Researcher: The target is the MmyB-like transcription regulator ligand binding domain-containing protein from Streptomyces.

Target sequence: MLDVLNDVSPAVVINHRCDVLGANHLAKQLITDFDSLPHRDRNLARFVLLHPAARDLYQGWDRVAETFVASLRLASGRHPDDRLLNELVGELSIKVPEFSAWWAGHRVDQCAHGTQRLVHPVVGELTLSYETLALPADPDQSIVLYTTEPGSASAETLRLLASWTTPTNTHETAPSQAPHG

Starting minibinder: SAAAARRRRAILLEARDRVRANGGKFIADAFASADARGEGLSPAEERKKRSTESFIEQSRQVVNADVAEIDQ

Predicted starting complex, target first:
């Protein structure tokens, strides 16, 4: 499914902890190449809240970061015994000064859909709509799908970004480690 | 419509020019960072530079082809 969307729409599959379980080529060009990160860093909330590039990428970063904190708070209520989630929340609470205030806040917007302005380092500004769609077979997993307004500058910019291929070369062969998905 | 075609043409040319300018700055910033470290580009930085250069040229070709089709 993600590969079918490569030339059309960025798509990311996440679980309730915001772990990135999959991302198509276009999503990796738009956000970050999650496949190049250590496994623990393949997490959308961790990327937004901790990665240096995220503050420049997300226009209105504070609002975006607060939304991810709210999502983790809801997940913690639904999964109180999830050790990996508790460890993630604990780490973020220590490393992100705003975390405690955002965690305590009464934000009830589930952020199932919205609009996000990005400032990509090479293609520049993009305005994207996103939808978060729960997967029927596994309700703790969702696909985040990004779209653009047809005929807009963002639509043409995204089409160019989709054409960006990463060269395959022999010097980048990963150590014999497990694939990721 | 002719007005829609002119608008799309302008969007495409601006996107091409933006990729060239931003991609060039991205590469220049990598060299400035390497100079600050007193080192050449790392292998990862070299790969990203080459990828960005390829993308700049590829974007130029895609846009120029689309504009030529609009101008027909």
């Amino acid at each position: 499914m993600l590969d079918v969307l490569n030339d059309v729409s960025p798509a990311v599959v996440i679980n309730h902890r915001c772990d990135v379980l999959g991302a198509n080529h276009l999503a990796k060009q738009l956000i970050t190449d999650f496949d190049s990160l250590p496994h623990r860093d393949r997490n959308l909330a961790r990327f937004v809240l901790l990665h240096p590039a995220a503050r420049d990428l997300y226009q209105g970063w504070d609002r975006v970061a607060e939304t991810f904190v709210a999502s983790l708070r809801l997940a913690s209520g639904r999964h109180p015994d999830d050790r990996l989630l508790n460890e993630l929340v604990g780490e973020l609470s220590i490393k992100v000064p705003e975390f405690s205030a955002w965690w305590a806040g009464h934000r009830v917007d589930q952020c199932a859909h919205g609009t996000q302005r990005l400032v990509h380092p090479v293609v520049g500004e993009l305005t994207l709509s996103y939808e978060t769609l729960a997967l029927p077979a596994d309700p703790d997993q969702s696909i985040v799908l990004y779209t653009t307004e047809p005929g807009s500058a963002s639509a043409e910019t995204l089409r160019l970004l989709a054409s960006w291929t990463t060269p395959t070369n022999t010097h980048e062969t990963a150590p014999s480690q497990a694939p990721h998905g | 419509s002719a007005a829609a075609a002119r608008r799309r043409r302008a969007i495409l040319l601006e996107a091409r020019d933006r990729v060239r300018a931003n991609g060039g700055k991205f590469i220049a910033d990598a060299f400035a960072s390497a100079d600050a470290r007193g080192e050449g580009l790392s292998p990862a930085e070299e790969r990203k530079k080459r990828s960005t250069e390829s993308f700049i040229e590829q974007s130029r070709q895609v846009v120029n082809a689309d504009v030529a089709e609009i101008d027909q």

Modeller: All structures and binding changes here are computed, not measured, and reflect how a structure prediction model rates each variant's interface.

Researcher: The first round mutates the binder's arginine 18 to aspartate. What happens?

Modeller: The modelled interaction gets far weaker, so the start remains the incumbent. Arg18, in helix 1, hydrogen bonds to the backbone of target Val123, whereas the aspartate variant cannot be placed reliably. A short, negative side chain may be unwelcome beside that loop's carbonyl oxygens.

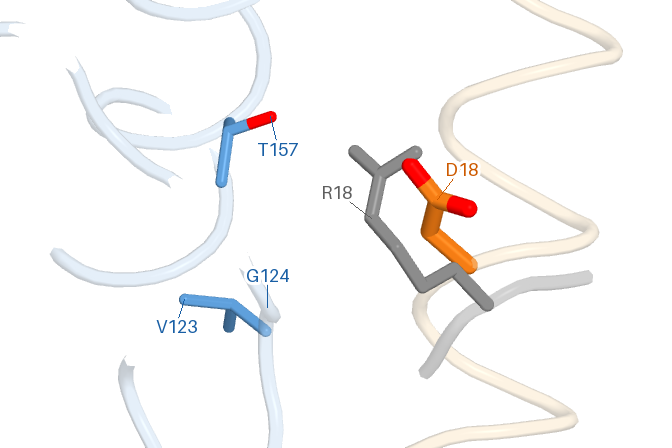
Arginine 18 to aspartate, overlaid on the earlier pose, with the old side chain gray, the new one orange and target Val123, Gly124 and Thr157 blue. Each close-up shows one of several predicted models, with close polar atoms joined by dashes; some don't hold up in repeat predictions, and the text doesn't count them.

Researcher: What about arginine 18 to glutamine, together with phenylalanine 55 to lysine?

Modeller: That pair scores above the start and becomes the incumbent. Gln18 gives up the hydrogen bond and only grazes target Val122 and Val123. In helix 2, Phe55 lies against target Val122, Val123, Leu160, Leu161 and Trp164, while Lys55 keeps just Trp164, through packing and a backbone hydrogen bond. Binder Ser51 loses a hydrogen bond to that tryptophan, but binder Gln58 now rests on it and bonds to the backbone of target Thr165, and binder Ser59 meets target Leu160. These gains may outweigh the losses, though neither mutation can take sole credit.

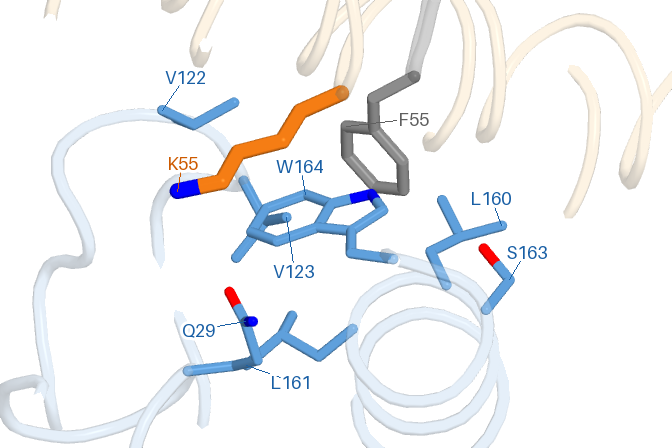
Phenylalanine 55 to lysine, with target Val122, Val123, Leu160, Leu161 and Trp164.

Researcher: With both carried forward, how does valine 19 to leucine fare?

Modeller: It is predicted to diminish binding sharply, so Val19 stays. This helix 1 valine touches target Val123. Leucine reaches Val122 too, and binder Lys55 gains a hydrogen bond to target Gln29. Those added contacts don't explain the decline.

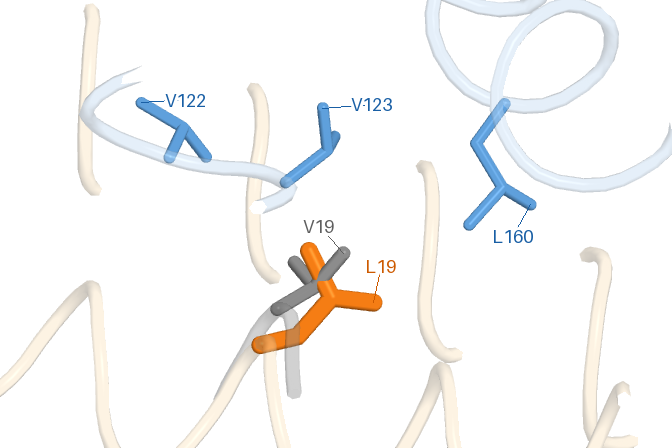
Valine 19 to leucine, with target Val122, Val123 and Leu160.

Researcher: And isoleucine 11 to leucine, plus lysine 55 to isoleucine?

Modeller: The variant scores far below the incumbent, and both mutations are dropped. Ile11 in helix 1 sits against target Ala153 and Glu156, and Lys55 against target Trp164. Afterwards, no dependable arrangement emerges. Altered side-chain branching could spoil the fit at either site.

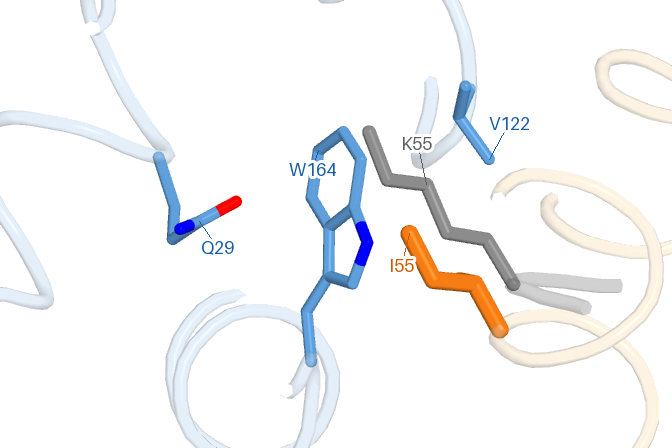
Lysine 55 to isoleucine, with target Gln29, Val122 and Trp164.

Researcher: What does alanine 15 to leucine do?

Modeller: The modelled interaction gets stronger, making this the incumbent. Ala15 in helix 1 scarcely reaches target Thr157 and Leu160, while leucine settles against both, and against Glu156. The larger hydrophobic side chain probably fills spare room along the target helix. That seems to outweigh losing binder Lys55's backbone hydrogen bond to target Trp164 and binder Val63's contact with target Leu160.

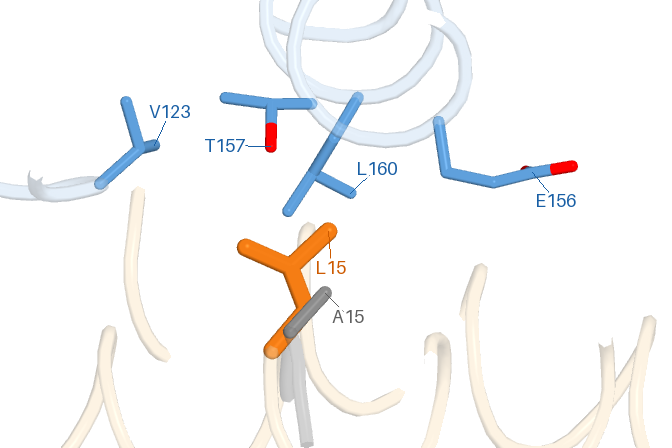
Alanine 15 to leucine, with target Val123, Glu156, Thr157 and Leu160.

Researcher: This round mutates lysine 55 to phenylalanine, the starting residue. How does it compare?

Modeller: It scores below the incumbent, so lysine stays. Where lysine leans only on target Trp164, the ring also covers Val122, Val123, Leu160 and Leu161. Binder Phe26 gains target Val122, and binder Ser51 regains hydrogen bonds to Trp164. However, that tryptophan loses its packing with binder Gln58 and a hydrogen bond with binder Ser59. Those contacts may matter more than broad hydrophobic coverage from position 55.

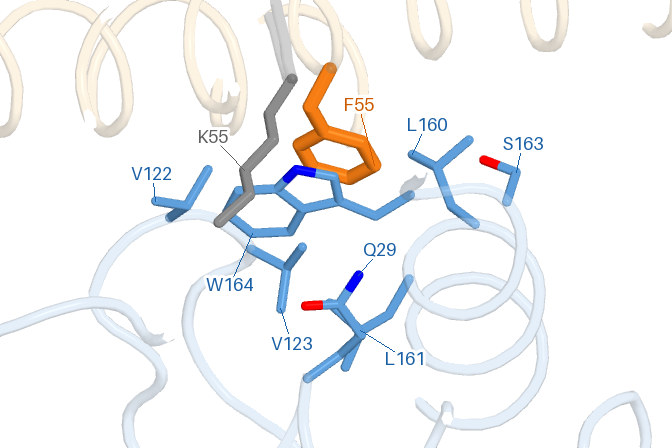
Lysine 55 to phenylalanine, with target Val122, Val123, Leu160, Leu161 and Trp164.

Researcher: And lysine 55 to tryptophan?

Modeller: Predicted binding diminishes greatly, and the incumbent stands. Lysine's contact with target Trp164 gives way to a complex too uncertain to interpret. The bulky double ring may be hard to accommodate there.

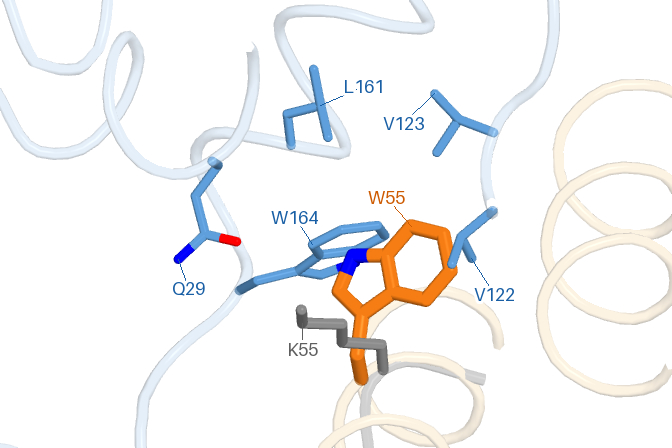
Lysine 55 to tryptophan, overlaid on the earlier pose, with target Val122, Val123, Leu161 and Trp164.

Researcher: What comes of phenylalanine 26 to valine?

Modeller: This mutation is predicted to boost binding and joins the incumbent. Both side chains contact target Pro121 from helix 1, and binder Leu15 now loses its contact with target Glu156. A compact hydrophobic residue might sit more comfortably against the loop, but the contacts offer no clear reason.

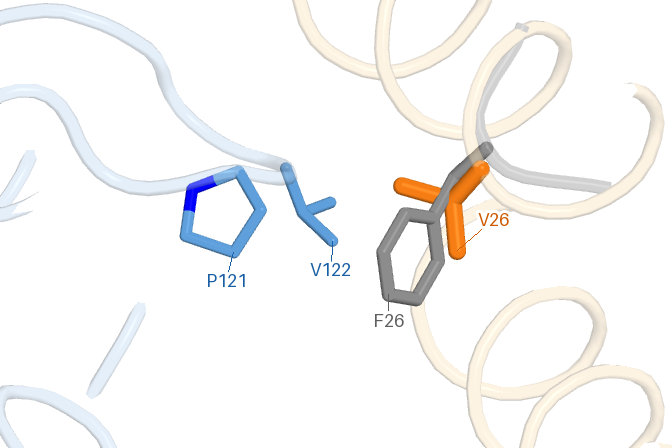
Phenylalanine 26 to valine, with target Pro121 and Val122.

Researcher: On that background, what about lysine 55 to arginine?

Modeller: The modelled interaction gets much weaker, so Lys55 is retained. Lysine rests on target Trp164, but the arginine variant has no trustworthy placement. Both are positive, which suggests that charge alone is not what suits this site.

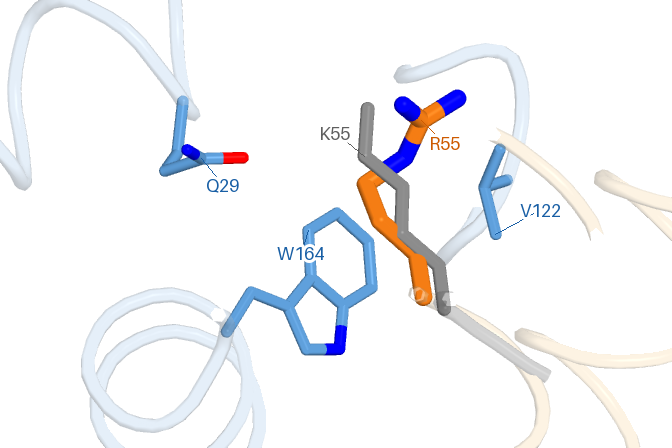
Lysine 55 to arginine, overlaid on the earlier pose, with target Gln29, Val122 and Trp164.

Researcher: How does lysine 55 to tryptophan do with Val26 present?

Modeller: Again it scores far below the incumbent and is set aside. Nothing reliable can be said about what replaces lysine's contact with target Trp164. The same result on both backgrounds points to tryptophan itself as the difficulty.

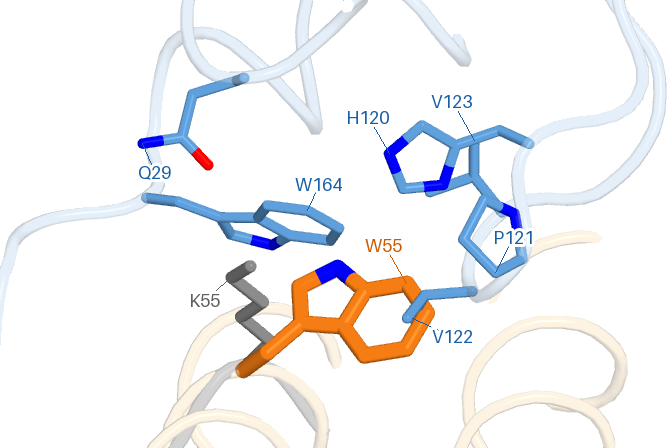
Lysine 55 to tryptophan, overlaid on the earlier pose, with target His120, Pro121, Val122, Val123 and Trp164.

Researcher: What happens with glutamine 58 to tyrosine and valine 62 to glutamine?

Modeller: Together they are predicted to diminish binding severely, and neither is kept. In helix 2, Gln58 lies on target Trp164 and hydrogen bonds to both the backbone and side chain of Thr165, while binder Val62 meets target Leu160. The variant's position is unresolved. Tyrosine may fail to reproduce the amide's bonds, or a polar glutamine may suit Leu160 poorly, but this round cannot separate the two.

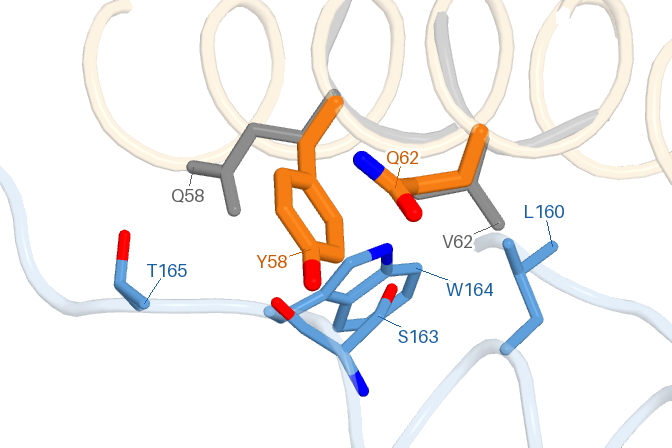
Glutamine 58 to tyrosine and valine 62 to glutamine, overlaid on the earlier pose, with target Leu160, Ser163, Trp164 and Thr165.

Researcher: And leucine 15 to isoleucine, alongside glutamine 61 to arginine?

Modeller: That combination scores far below the incumbent, which carries on unchanged. Leu15 nestles against target Thr157 and Leu160, whereas Gln61 in helix 2 has no consistent partner. The variant yields no credible contacts. Isoleucine's branching near the backbone could disturb the packing, though the added charge could also be responsible.

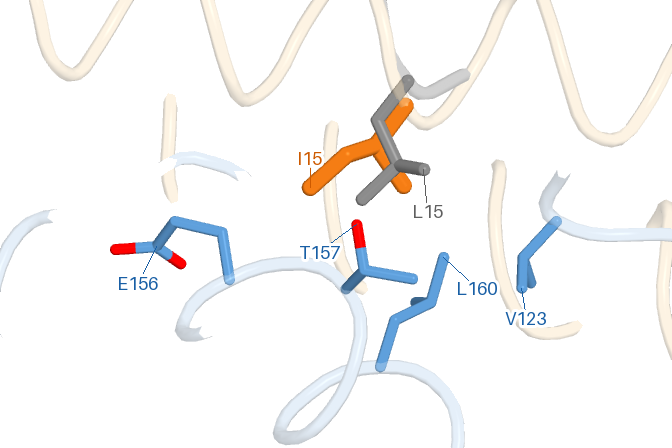
Leucine 15 to isoleucine, overlaid on the earlier pose, with target Val123, Glu156, Thr157 and Leu160.

Researcher: What is the effect of arginine 8 to tyrosine?

Modeller: A much weaker modelled interaction, so Arg8 remains. From helix 1 it lies against target Glu156 and forms a salt bridge with it, despite the like charge of target Arg159 nearby. With tyrosine, the binder's placement is uncertain. The salt bridge is probably worth more than any relief from repulsion.

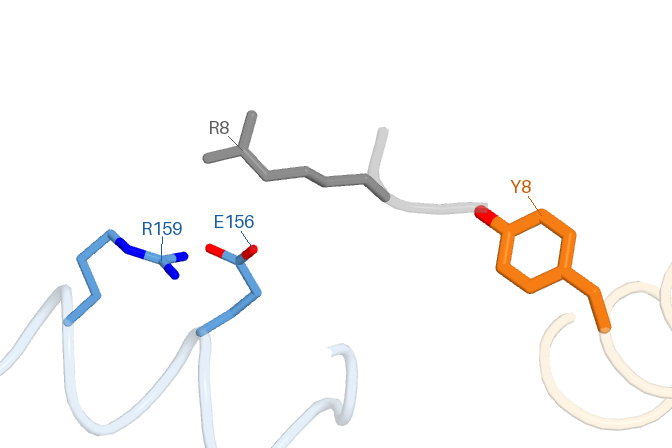
Arginine 8 to tyrosine, overlaid on the earlier pose, with target Glu156 and Arg159.

Researcher: How about lysine 55 to methionine?

Modeller: It scores below the incumbent and is not adopted. Both residues touch target Trp164, so the contacts leave the difference unexplained. Methionine's similarly slender, flexible chain may be why it costs less than arginine or tryptophan.

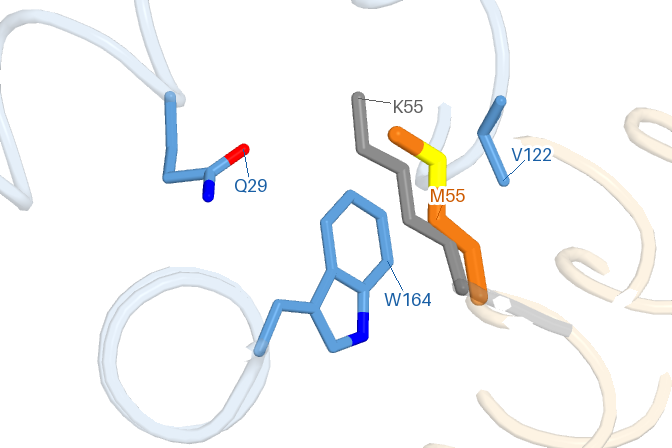
Lysine 55 to methionine, with target Gln29, Val122 and Trp164.

Researcher: And glutamine 18 to arginine, with serine 59 to threonine?

Modeller: The pair is predicted to diminish binding steeply, and the incumbent holds. Gln18 only brushes target Val122 and Val123, while Ser59 in helix 2 sits against target Leu160 and hydrogen bonds to Trp164. No convincing complex is predicted for the variant. Threonine's extra methyl might crowd that spot, but arginine's contribution is unknown.

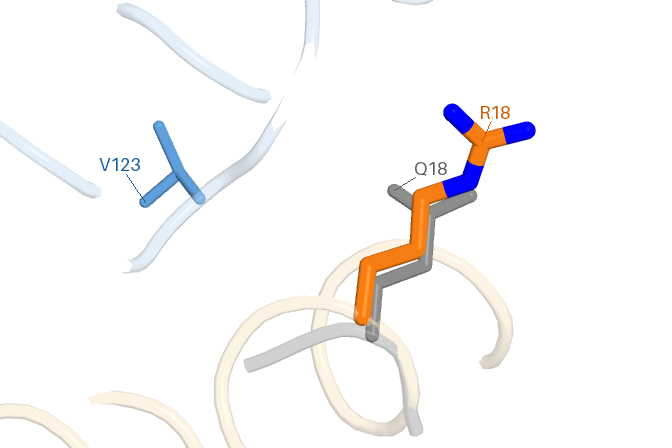
Glutamine 18 to arginine, overlaid on the earlier pose, with target Val123.

Researcher: Which design ranks highest overall?

Modeller: The one carrying alanine 15 to leucine, arginine 18 to glutamine, phenylalanine 26 to valine and phenylalanine 55 to lysine. It scores far above the start, with a confidently predicted interface.

Its sequence is: SAAAARRRRAILLELRDQVRANGGKVIADAFASADARGEGLSPAEERKKRSTESKIEQSRQVVNADVAEIDQ

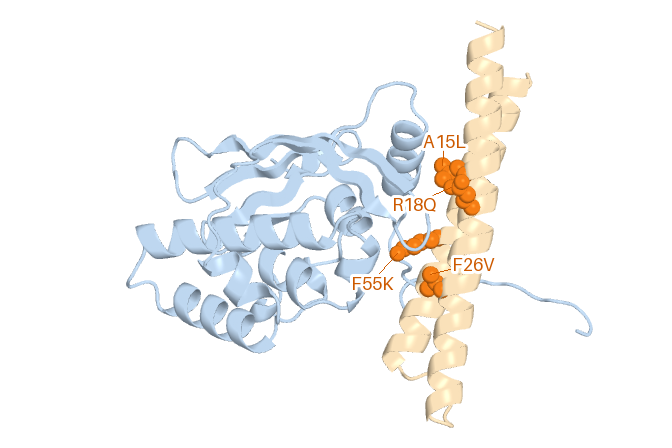
The whole final complex, with the target pale blue, the binder pale orange and side chains that differ from the start as orange spheres.

Researcher: So what does this target want from a binder?

Modeller: On helix 1, the predictions favor a positive Arg8 paired with target Glu156, a hydrophobic Leu15 against target Thr157 and Leu160, and compact valines at 19 and 26 facing target Val123 and Pro121. Binder Ile11, on target Ala153 and Glu156, and binder Asn22, bonded to the backbone of target Val122, complete that face, though neither is varied alone.

On helix 2, they favor Lys55 beside target Trp164, with the binder's polar Gln58 and small Ser59 hydrogen bonding to target Thr165 and Trp164, and its Val62 covering target Leu160. The evidence for those last three comes only from contacts and paired mutations.

They argue against tyrosine at 8, aspartate at 18, the larger leucine at 19 or phenylalanine at 26, and replacing Lys55 with phenylalanine, methionine or especially arginine or tryptophan. At 19 and 55, touching more of the target does not mean stronger predicted binding.